The most distinctive feature of this site is a tryptophan, a broad aromatic side chain that offers a binder a large greasy surface and a chance to hydrogen-bond to its backbone. It belongs to an NlpC/P60 domain-containing protein from Coriobacteriales, and the binder is an antibody Fv, a heavy and a light variable domain. Structures and binding verdicts alike are computed here, not measured at the bench.

Target sequence: MADSPRAEDAPDPETERLRRLEVLLARRGLPMRRLATGRGHVPEELASASRDQRSLVVHAKGFPWPGPNGCAAWVEGVFQWFGLGLERGDARALYERHCTLTDPGDLRVGMIVAVPRCPASPQAARHGHVGIYVGDGMVMDSADHGVRTVPLALWYGAYGAWEQPRWGWMRGVALA

Starting design: VH: EVQLVESGGGLVQPGGSLRLSCAASGFTISGYLIHWVRQAPGKGLEWVGWIIPGLGMKDYADSVKGRFTISADTSKNTAYLQMNSLRAEDTAVYYCARGDGYLSYWGQGTLVTVSS VL: DIQMTQSPSSLSASVGDRVTITCRASQDISSLLAWYQQKPGKAPKLLIYSADDLESGVPSRFSGSGSGTDFTLTISSLQPEDFATYYCQQSAWARLTFGQGTKVEIK

Co-folded model of the target and the binder:
Amino acid sequence: MADSPRAEDAPDPETERLRRLEVLLARRGLPMRRLATGRGHVPEELASASRDQRSLVVHAKGFPWPGPNGCAAWVEGVFQWFGLGLERGDARALYERHCTLTDPGDLRVGMIVAVPRCPASPQAARHGHVGIYVGDGMVMDSADHGVRTVPLALWYGAYGAWEQPRWGWMRGVALA
Amino acid sequence: EVQLVESGGGLVQPGGSLRLSCAASGFTISGYLIHWVRQAPGKGLEWVGWIIPGLGMKDYADSVKGRFTISADTSKNTAYLQMNSLRAEDTAVYYCARGDGYLSYWGQGTLVTVSS
Amino acid sequence: DIQMTQSPSSLSASVGDRVTITCRASQDISSLLAWYQQKPGKAPKLLIYSADDLESGVPSRFSGSGSGTDFTLTISSLQPEDFATYYCQQSAWARLTFGQGTKVEIK
């Protein structure tokens, strides 16, 4: 029995996807920065994040690459080292358990960003892809050649072709 | 009560091999990071490596990479440090420890002496 | 890797003295620093985590401070049981590194 790709959920053409994400990032940068201080200016999103959010990002930067096909293991290892205990599963499982948000206004430093399937590779089609939002429009993830930091716009375009990306707090634990 | 007990230390010649064990009780190692830390006589603490048994992930200090291997047997609730190509500078008390970057629980240590 | 440098390497003090030990990281580690106490023949004992948080059961005469690259452990009134070697350790990178230690001796 042959599986059919999900064409009805395919996002807009690549140019439209990138344009939408640029608008989302511009909107998020302004409101989030302004909410962070009482001094009348908005600092950088990561710099103004809570102690726990900044600590998680430092842990993500300091956690080693698990090898290829390890996107979920990397995220799970980062959060375990951060102190939330070990969560196991592939990216699809993390998506289903923890990722309920789609509004850019709800995206926060330290949330995981996931899709349950995408056309990036046969592995990603089966298991999905997941990363950590590290603020200022950037996502960290484990890819085939290392841990990388990429613009959310590019991440969304690369992995959001079949399913709308969602985000949420790992294990439901808000860091802010 | 969380406990860690190291064993397997002893005297070995340079170039030799030795395997240390870290038997855990009071918790299941598959849910935690387990570290190895060593201390040469009269010297400071040196991190050797860690394992996350539940993820099969591990990492090592540059001083031991390629010579030492950390493993775990979750059915025995035990972590291991396999030490190969031993050198005189590997002489130390070896501790295993549990912690998420802050090492809250330590064993008593086991002495490894590498001498001709 | 992140290098951790402690100062001084040793000191002599009397019971009741205020003792200060410093630790410097080779790069910004935020507040991700621990302090350990070790007595001869014993395993290290965690005193302080996250730069300034006391581990359960640690006496309040111990305190930590600092962020970024410069950190301090203070013993406000040294007690006979505090003669030991103290180590800092960074937790910002998963490849942990320790300072070289500070031995506190009775004068």

The tryptophan is W81. Around it lie the greasy residues V58, F63, P64, P66 and L86, the polar Q80 and H59, and the positively charged R51 and R88. Residues without a prefix are the target's; H: and L: mark the binder's heavy and light chains, each numbered sequentially from its first residue.

In the starting model, H:L33 lies against Q80 and W81, while H:W50, H:I52 and H:M57 cover F63 and its neighbouring prolines. H:L55 reaches E76 and L86, and H:D100 rests on W81. On the light chain, L:L32 touches V58 and H59, L:D52 forms a salt bridge with R51, and L:A94 pairs backbone to backbone with G62.

## Step 1: L:A92Y

L:A92 sits in CDR-L3, where its small methyl group makes only slight contact with V58, H59, G62 and W81. The mutation puts a large aromatic ring there. The result is expected to be a much weaker binder, so the starting design remains the best design so far. Y92 does rest on V58, but H:L33 loses its contact with Q80. Probably the ring is too bulky for a spot that alanine fills without strain.

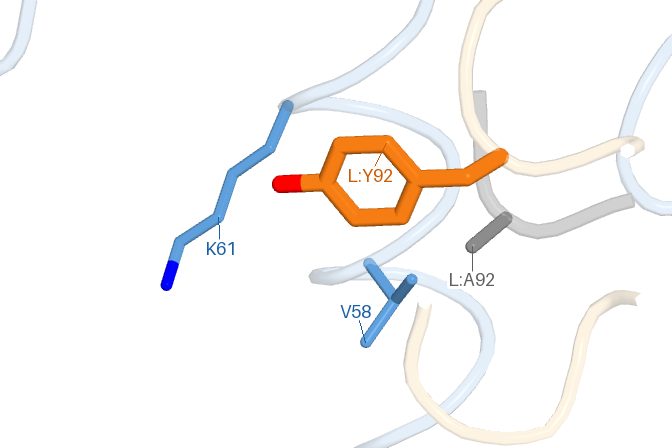
L:A92Y beside target residues V58 and K61, with the old side chain in gray, the new one in orange and the target's residues in blue. Only one of the repeated predictions is pictured each time, with dashes for its possible hydrogen bonds; the text counts only contacts that most of the models share.

## Step 2: L:A92Q

The same alanine is now replaced by glutamine, which is longer and polar but not aromatic. Again the modelled interaction gets much weaker, and the mutation is dropped. The model does not place this variant reliably, so its contacts cannot be read. Size is the likeliest common thread, since tyrosine and glutamine are both much larger than alanine.

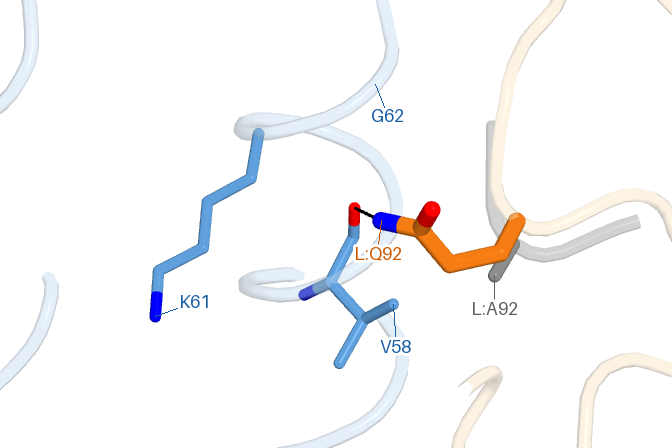
L:A92Q in close-up, with target residues V58, K61 and G62.

## Step 3: H:G54N

H:G54 is in CDR-H2, at the edge of the interface, grazing L86 and R88. Asparagine gives it a polar side chain. The prediction barely moves, and the best design so far stays as it was. N54 now lies against L86, while H:L33 loses touch with Q80. A polar side chain on greasy L86 probably offers little, which would fit the flat result.

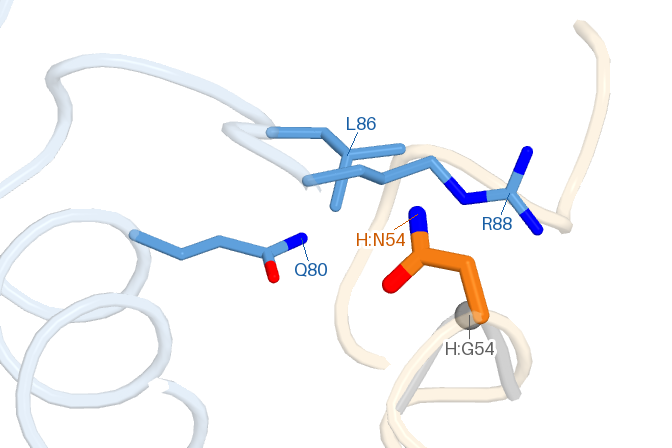
H:G54N near target residues Q80, L86 and R88.

## Step 4: H:D59I

H:D59, also in CDR-H2, has only a passing contact with P64. Isoleucine swaps its negative charge for a greasy branched side chain. The variant comes out level with the best design so far and is not carried forward. I59 does settle against P64, as two greasy surfaces might, but this one added contact at the rim seems to be worth little.

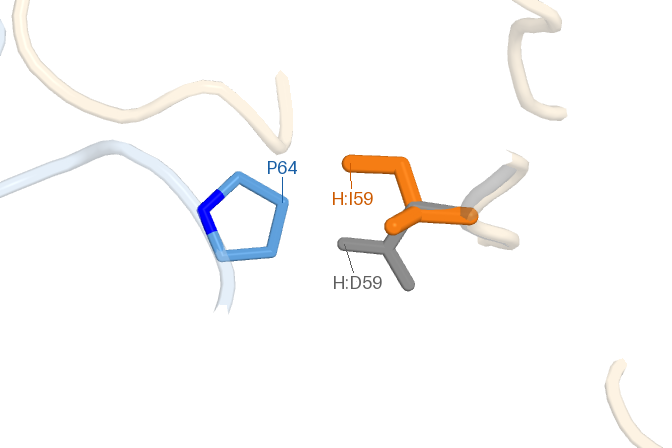
H:D59I near target residue P64, with the old binder laid onto the new pose.

## Step 5: H:G31Y, H:W50M and H:G54M

Three heavy-chain positions change together. H:G31, in CDR-H1, gives a backbone hydrogen bond to Q80; H:W50 covers F63 and P64; H:G54 grazes L86 and R88. The first gains a large ring, the second trades its ring for a flexible chain, and the third gains a long greasy side chain. This trio falls far behind in the prediction and is set aside. No reliable pose emerges, so the contacts give no explanation and the blame cannot be divided.

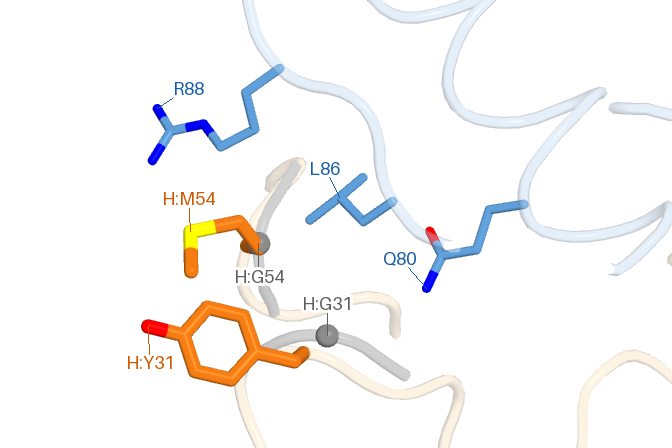
H:G31Y and H:G54M near target residues Q80, L86 and R88.

## Step 6: H:G101N

H:G101 lies in CDR-H3, close to W81 but hardly in contact with it. Asparagine adds a short polar side chain. This time the variant comes out ahead in the prediction and becomes the best design so far. N101 hydrogen-bonds to H59 and to the backbone of W81, and rests against both residues. L:S91 also gains a backbone hydrogen bond to H59. The likely benefit is a polar group where the target has hydrogen-bonding partners to offer.

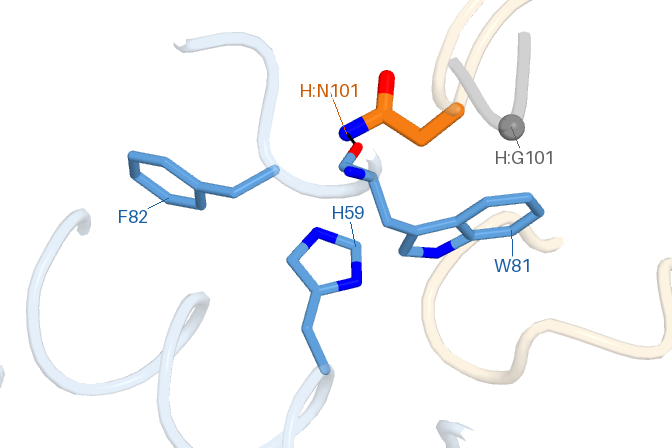
H:G101N with target residues H59, W81 and F82.

## Step 7: L:S30D

L:S30, in CDR-L1, sits loosely beside S55 and V58. Aspartate brings a negative charge to a stretch of the target that carries R51 and R54. The modelled interaction gets stronger, and the mutation is kept. D30 forms a salt bridge with R54, although H:N101 loses its hydrogen bond to H59. Opposite charges plausibly account for the gain.

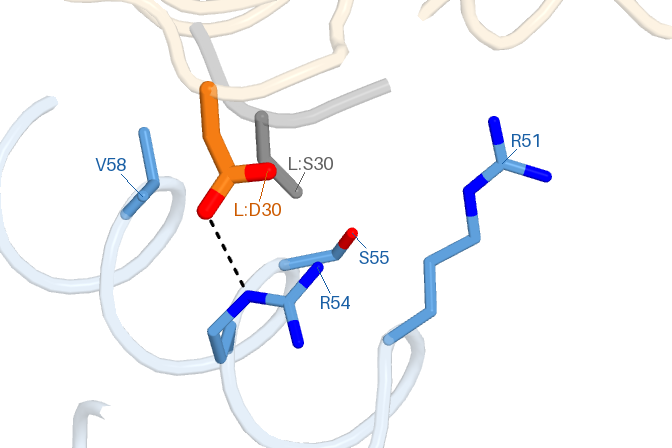
L:S30D with target residues R51, R54, S55 and V58.

## Step 8: H:I52L, H:G54N and H:D100N

In the best design so far, H:I52 lies on F63, H:G54 grazes L86 and R88, and H:D100 in CDR-H3 rests against W81 and G83. The first mutation only reshapes a greasy side chain, the second adds a polar one, and the third removes a negative charge while keeping nearly the same size. Together they are expected to give a much weaker binder, and none is kept. The pose is unreliable, so the contacts cannot show which mutation does the harm.

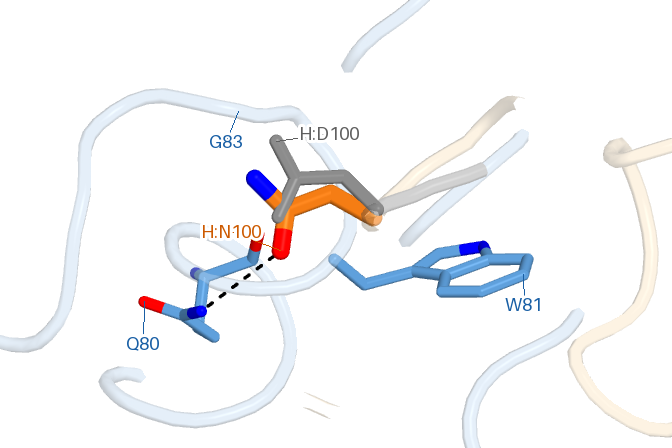
H:D100N near target residues Q80, W81 and G83.

## Step 9: H:D100N

One member of that trio is now tried alone. H:D100 starts from the same contacts with W81 and G83. The variant comes out behind in the prediction, though less severely than the trio, and the aspartate stays. N100 keeps both contacts, and H:N101 regains its bond to H59. However, H:N101 loses its bond to the backbone of W81, H:H35 moves off W81, and L:L32 moves off S55. This loosening around W81 may explain the drop.

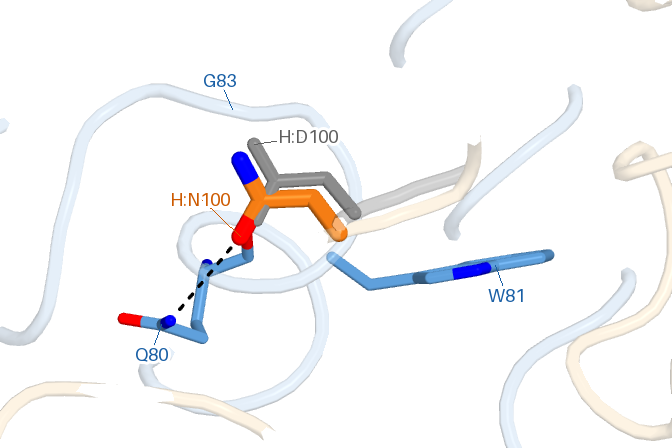
H:D100N alone, with target residues Q80, W81 and G83.

## Step 10: L:A94G

L:A94, in CDR-L3, pairs backbone to backbone with G62, and its methyl group touches F63 and W81. Glycine removes that methyl. The predicted binding falls sharply, and alanine is retained. G94 keeps only faint contact with G62 and W81, and the backbone pairing is gone. New contacts elsewhere, including H:W50 on W81, do not make up for it. Glycine has no side chain to bury and is more flexible, which probably costs the loop its hold.

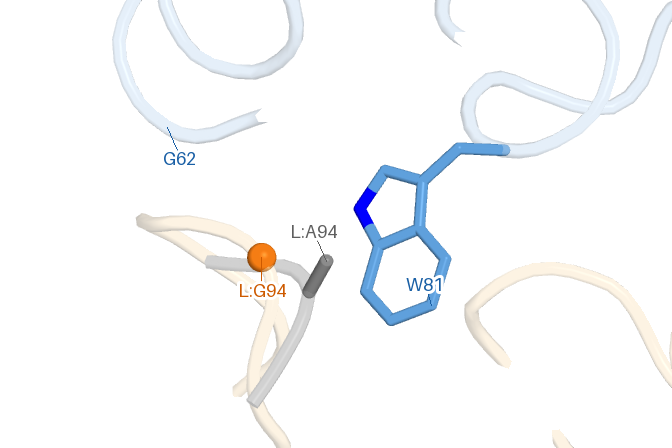
L:A94G near target residues G62 and W81, with the old binder laid onto the new pose.

## Step 11: H:D100N, H:N101S and L:W93I

H:D100 touches W81 and G83; H:N101 touches H59 and W81 and bonds to the W81 backbone; L:W93, in CDR-L3, lies on G62. The mutations remove a charge, shorten a polar side chain and replace a large ring with a smaller greasy group. As a set they come out ahead in the prediction, making a new best design so far. S101 bonds to H59 and to the backbone of W81, and adds a backbone-to-backbone bond with W81. N100 keeps its contacts, I93 hardly touches the target, and H:G31 loses its bond to Q80. The extra hydrogen bonding at S101 is a plausible source of the gain, but the three are not separated. H:D100N, unfavorable alone, evidently depends on its surroundings.

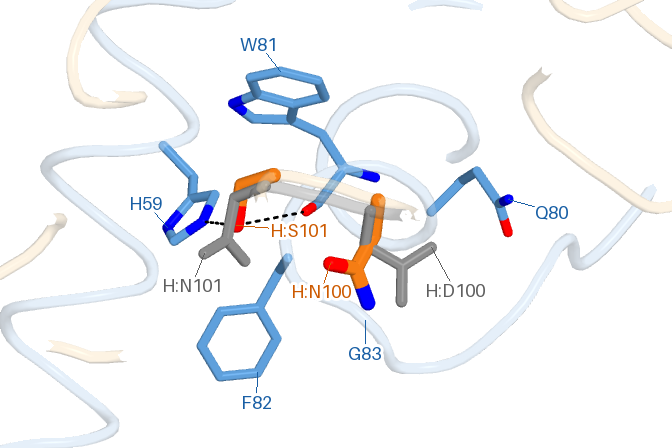
H:N101S and H:D100N with target residues H59, Q80, W81, F82 and G83.

## Step 12: H:G31L, H:L55F and L:D30N

H:G31 now only skims Q80 and L86, H:L55 lies on E76 and L86, and L:D30 rests against V58. The mutations add a greasy side chain, enlarge another into a ring, and neutralize a charge. The combination is predicted to bind far more weakly and is rejected. Yet L31 shows a backbone bond to Q80, F55 extends to A73, and N30 stays on V58. The contacts do not explain the loss.

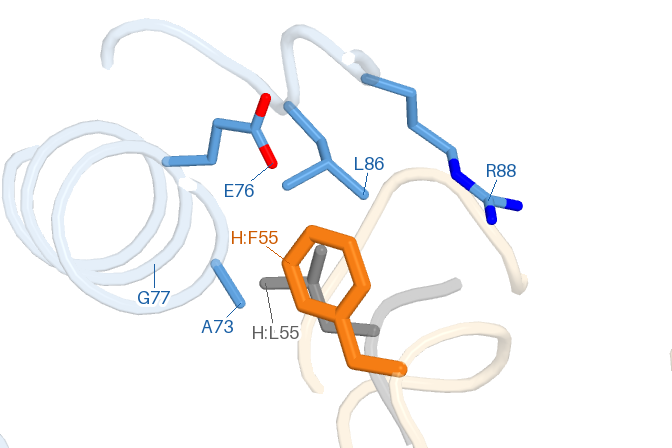
H:L55F with target residues A73, E76, G77, L86 and R88.

## Step 13: L:S50V, L:I93F and L:L96F

L:S50, in CDR-L2, gives a backbone hydrogen bond to R51. In CDR-L3, L:I93 barely meets G62 and W81, while L:L96 lies on W81. All three side chains become larger and greasier. The modelled interaction gets much weaker, and the best design so far stands. V50 touches R51 without the hydrogen bond, F93 reaches G62, and F96 remains on W81. Meanwhile L:S91 loses both its backbone bond to W81 and its contact there. The added bulk may disturb this closely fitted loop, though no single mutation can be blamed.

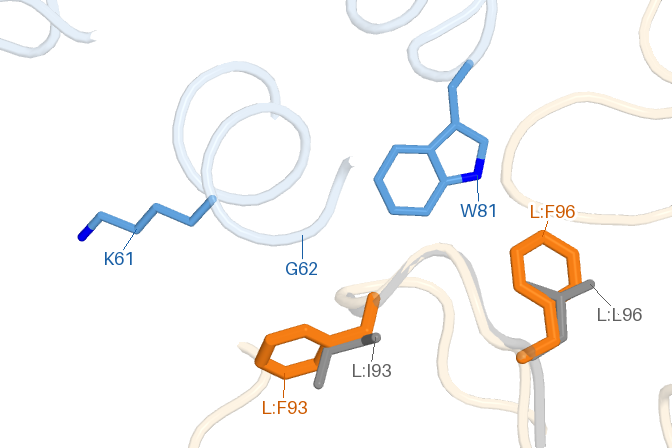
L:I93F and L:L96F with target residues K61, G62 and W81.

## Step 14: H:G31N, H:L33F and H:I52L

H:G31 skims Q80 and L86, H:L33 lies on W81, and H:I52 touches F63 and L86. The mutations add a polar side chain, introduce an aromatic ring, and reshape a greasy group. This set is expected to be a stronger binder and is carried forward whole. N31 gives a backbone bond to Q80 and a side-chain bond to R88. F33 spans F63, Q80 and W81, while L52 keeps L86 but leaves F63. The broad ring against aromatic neighbours probably helps, but credit belongs to the set.

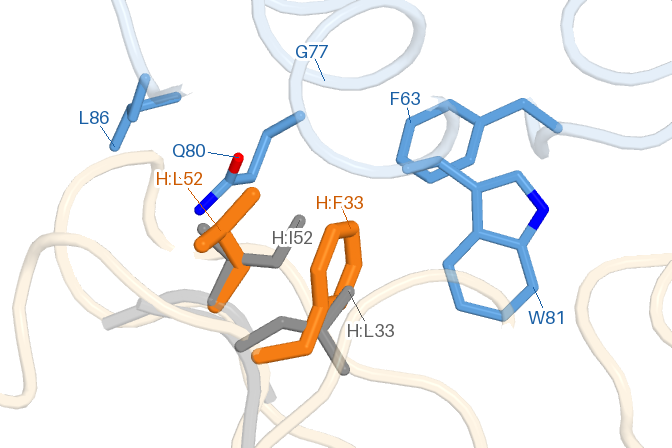
H:L33F and H:I52L with target residues F63, G77, Q80, W81 and L86.

## Step 15: H:H35F

H:H35, in CDR-H1, rests against W81. Phenylalanine keeps an aromatic ring but loses the polar nitrogens. The prediction shows no real difference, so histidine stays. F35 makes the same contact with W81, which suggests that either ring serves here.

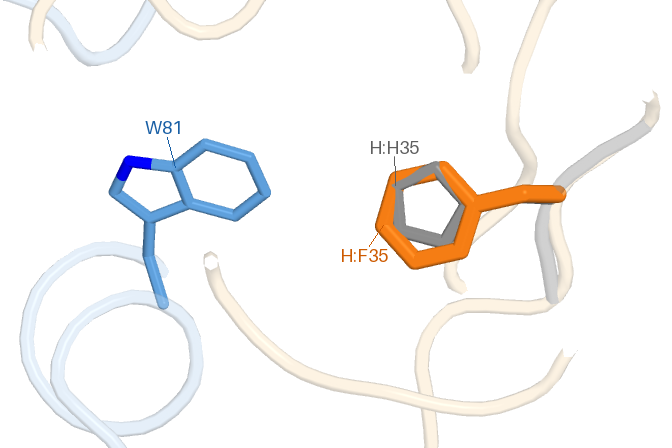
H:H35F against target residue W81.

## Step 16: H:N31S

H:N31 holds Q80 through its backbone and R88 through its side chain. Serine is shorter but still polar. The two versions are predicted to bind about equally well, and asparagine is retained. S31 keeps the backbone bond to Q80 and loses the one to R88, so that second bond probably contributes little.

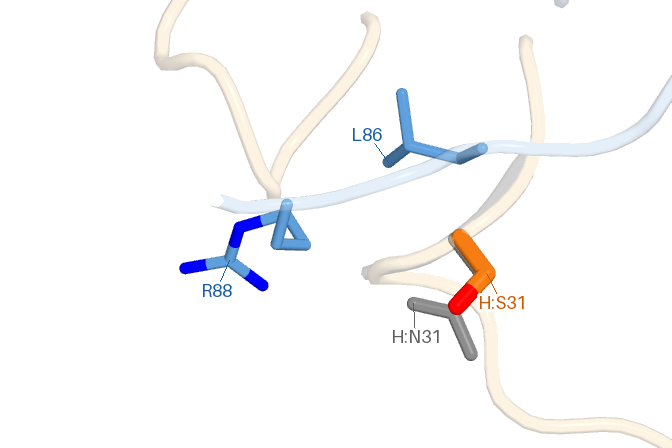
H:N31S near target residues L86 and R88.

## Step 17: H:I29V

H:I29 belongs to CDR-H1 but has no steady contact with the target. Valine trims it slightly and keeps it greasy. The predicted binding is essentially unchanged, and isoleucine stays. V29 makes no steady contact either, so a small change in a similar side chain would be expected to matter little.

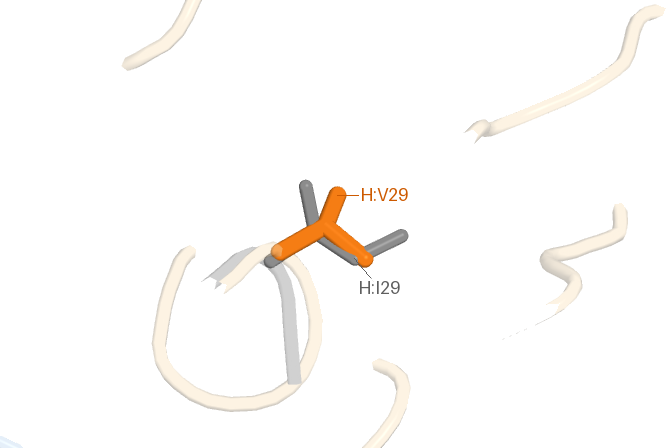
H:I29V in close-up, where no target residue lies close enough to be drawn.

## The final design

The overall best is the design from step 14. It differs from the start by H:G31N, H:L33F, H:I52L, H:D100N, H:G101S, L:S30D and L:W93I, and is predicted to be a far stronger binder than the starting design.

Final design: VH: EVQLVESGGGLVQPGGSLRLSCAASGFTISNYFIHWVRQAPGKGLEWVGWILPGLGMKDYADSVKGRFTISADTSKNTAYLQMNSLRAEDTAVYYCARGNSYLSYWGQGTLVTVSS VL: DIQMTQSPSSLSASVGDRVTITCRASQDIDSLLAWYQQKPGKAPKLLIYSADDLESGVPSRFSGSGSGTDFTLTISSLQPEDFATYYCQQSAIARLTFGQGTKVEIK

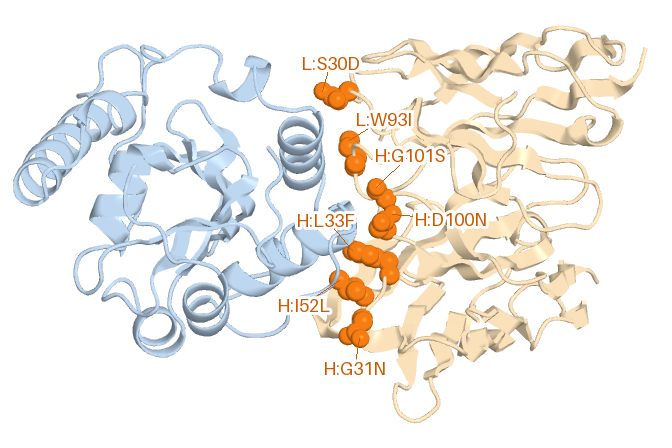
The whole final complex, with the target in pale blue, the binder in pale orange and the side chains that differ from the start as orange spheres.

## What this target wants from a binder

The predictions favor a binder built around W81. At H:33 and H:35 they favor aromatic rings against it, with the caution that H:L33F was only tested in company. At H:101 they favor a small polar side chain: asparagine helped alone, and serine then formed part of a better set. H:100 should be judged in context, since asparagine there fell behind alone but belongs to the final design.

Greasy side chains at H:52, H:55 and H:57 suit the surface formed by F63, P66, A73 and L86, and H:W50 covers F63 and P64. None of these four was tested alone. At H:31, asparagine and serine are predicted to do equally well, while tyrosine and leucine appeared only in sets that failed badly.

On the light chain, small residues are favored in CDR-L3. L:A92 tolerated neither larger replacement, and L:A94 did not tolerate losing its methyl. Negative charge suits the side facing R51 and R54: L:S30D helped alone, although its salt bridge to R54 is absent from the final model, and L:D52 keeps its salt bridge with R51 throughout the best designs.

What to avoid, on these predictions, is bulk at L:92, glycine at L:94, and confidence in any contact merely because it is new. Added touches at H:54 and H:59 brought no clear gain.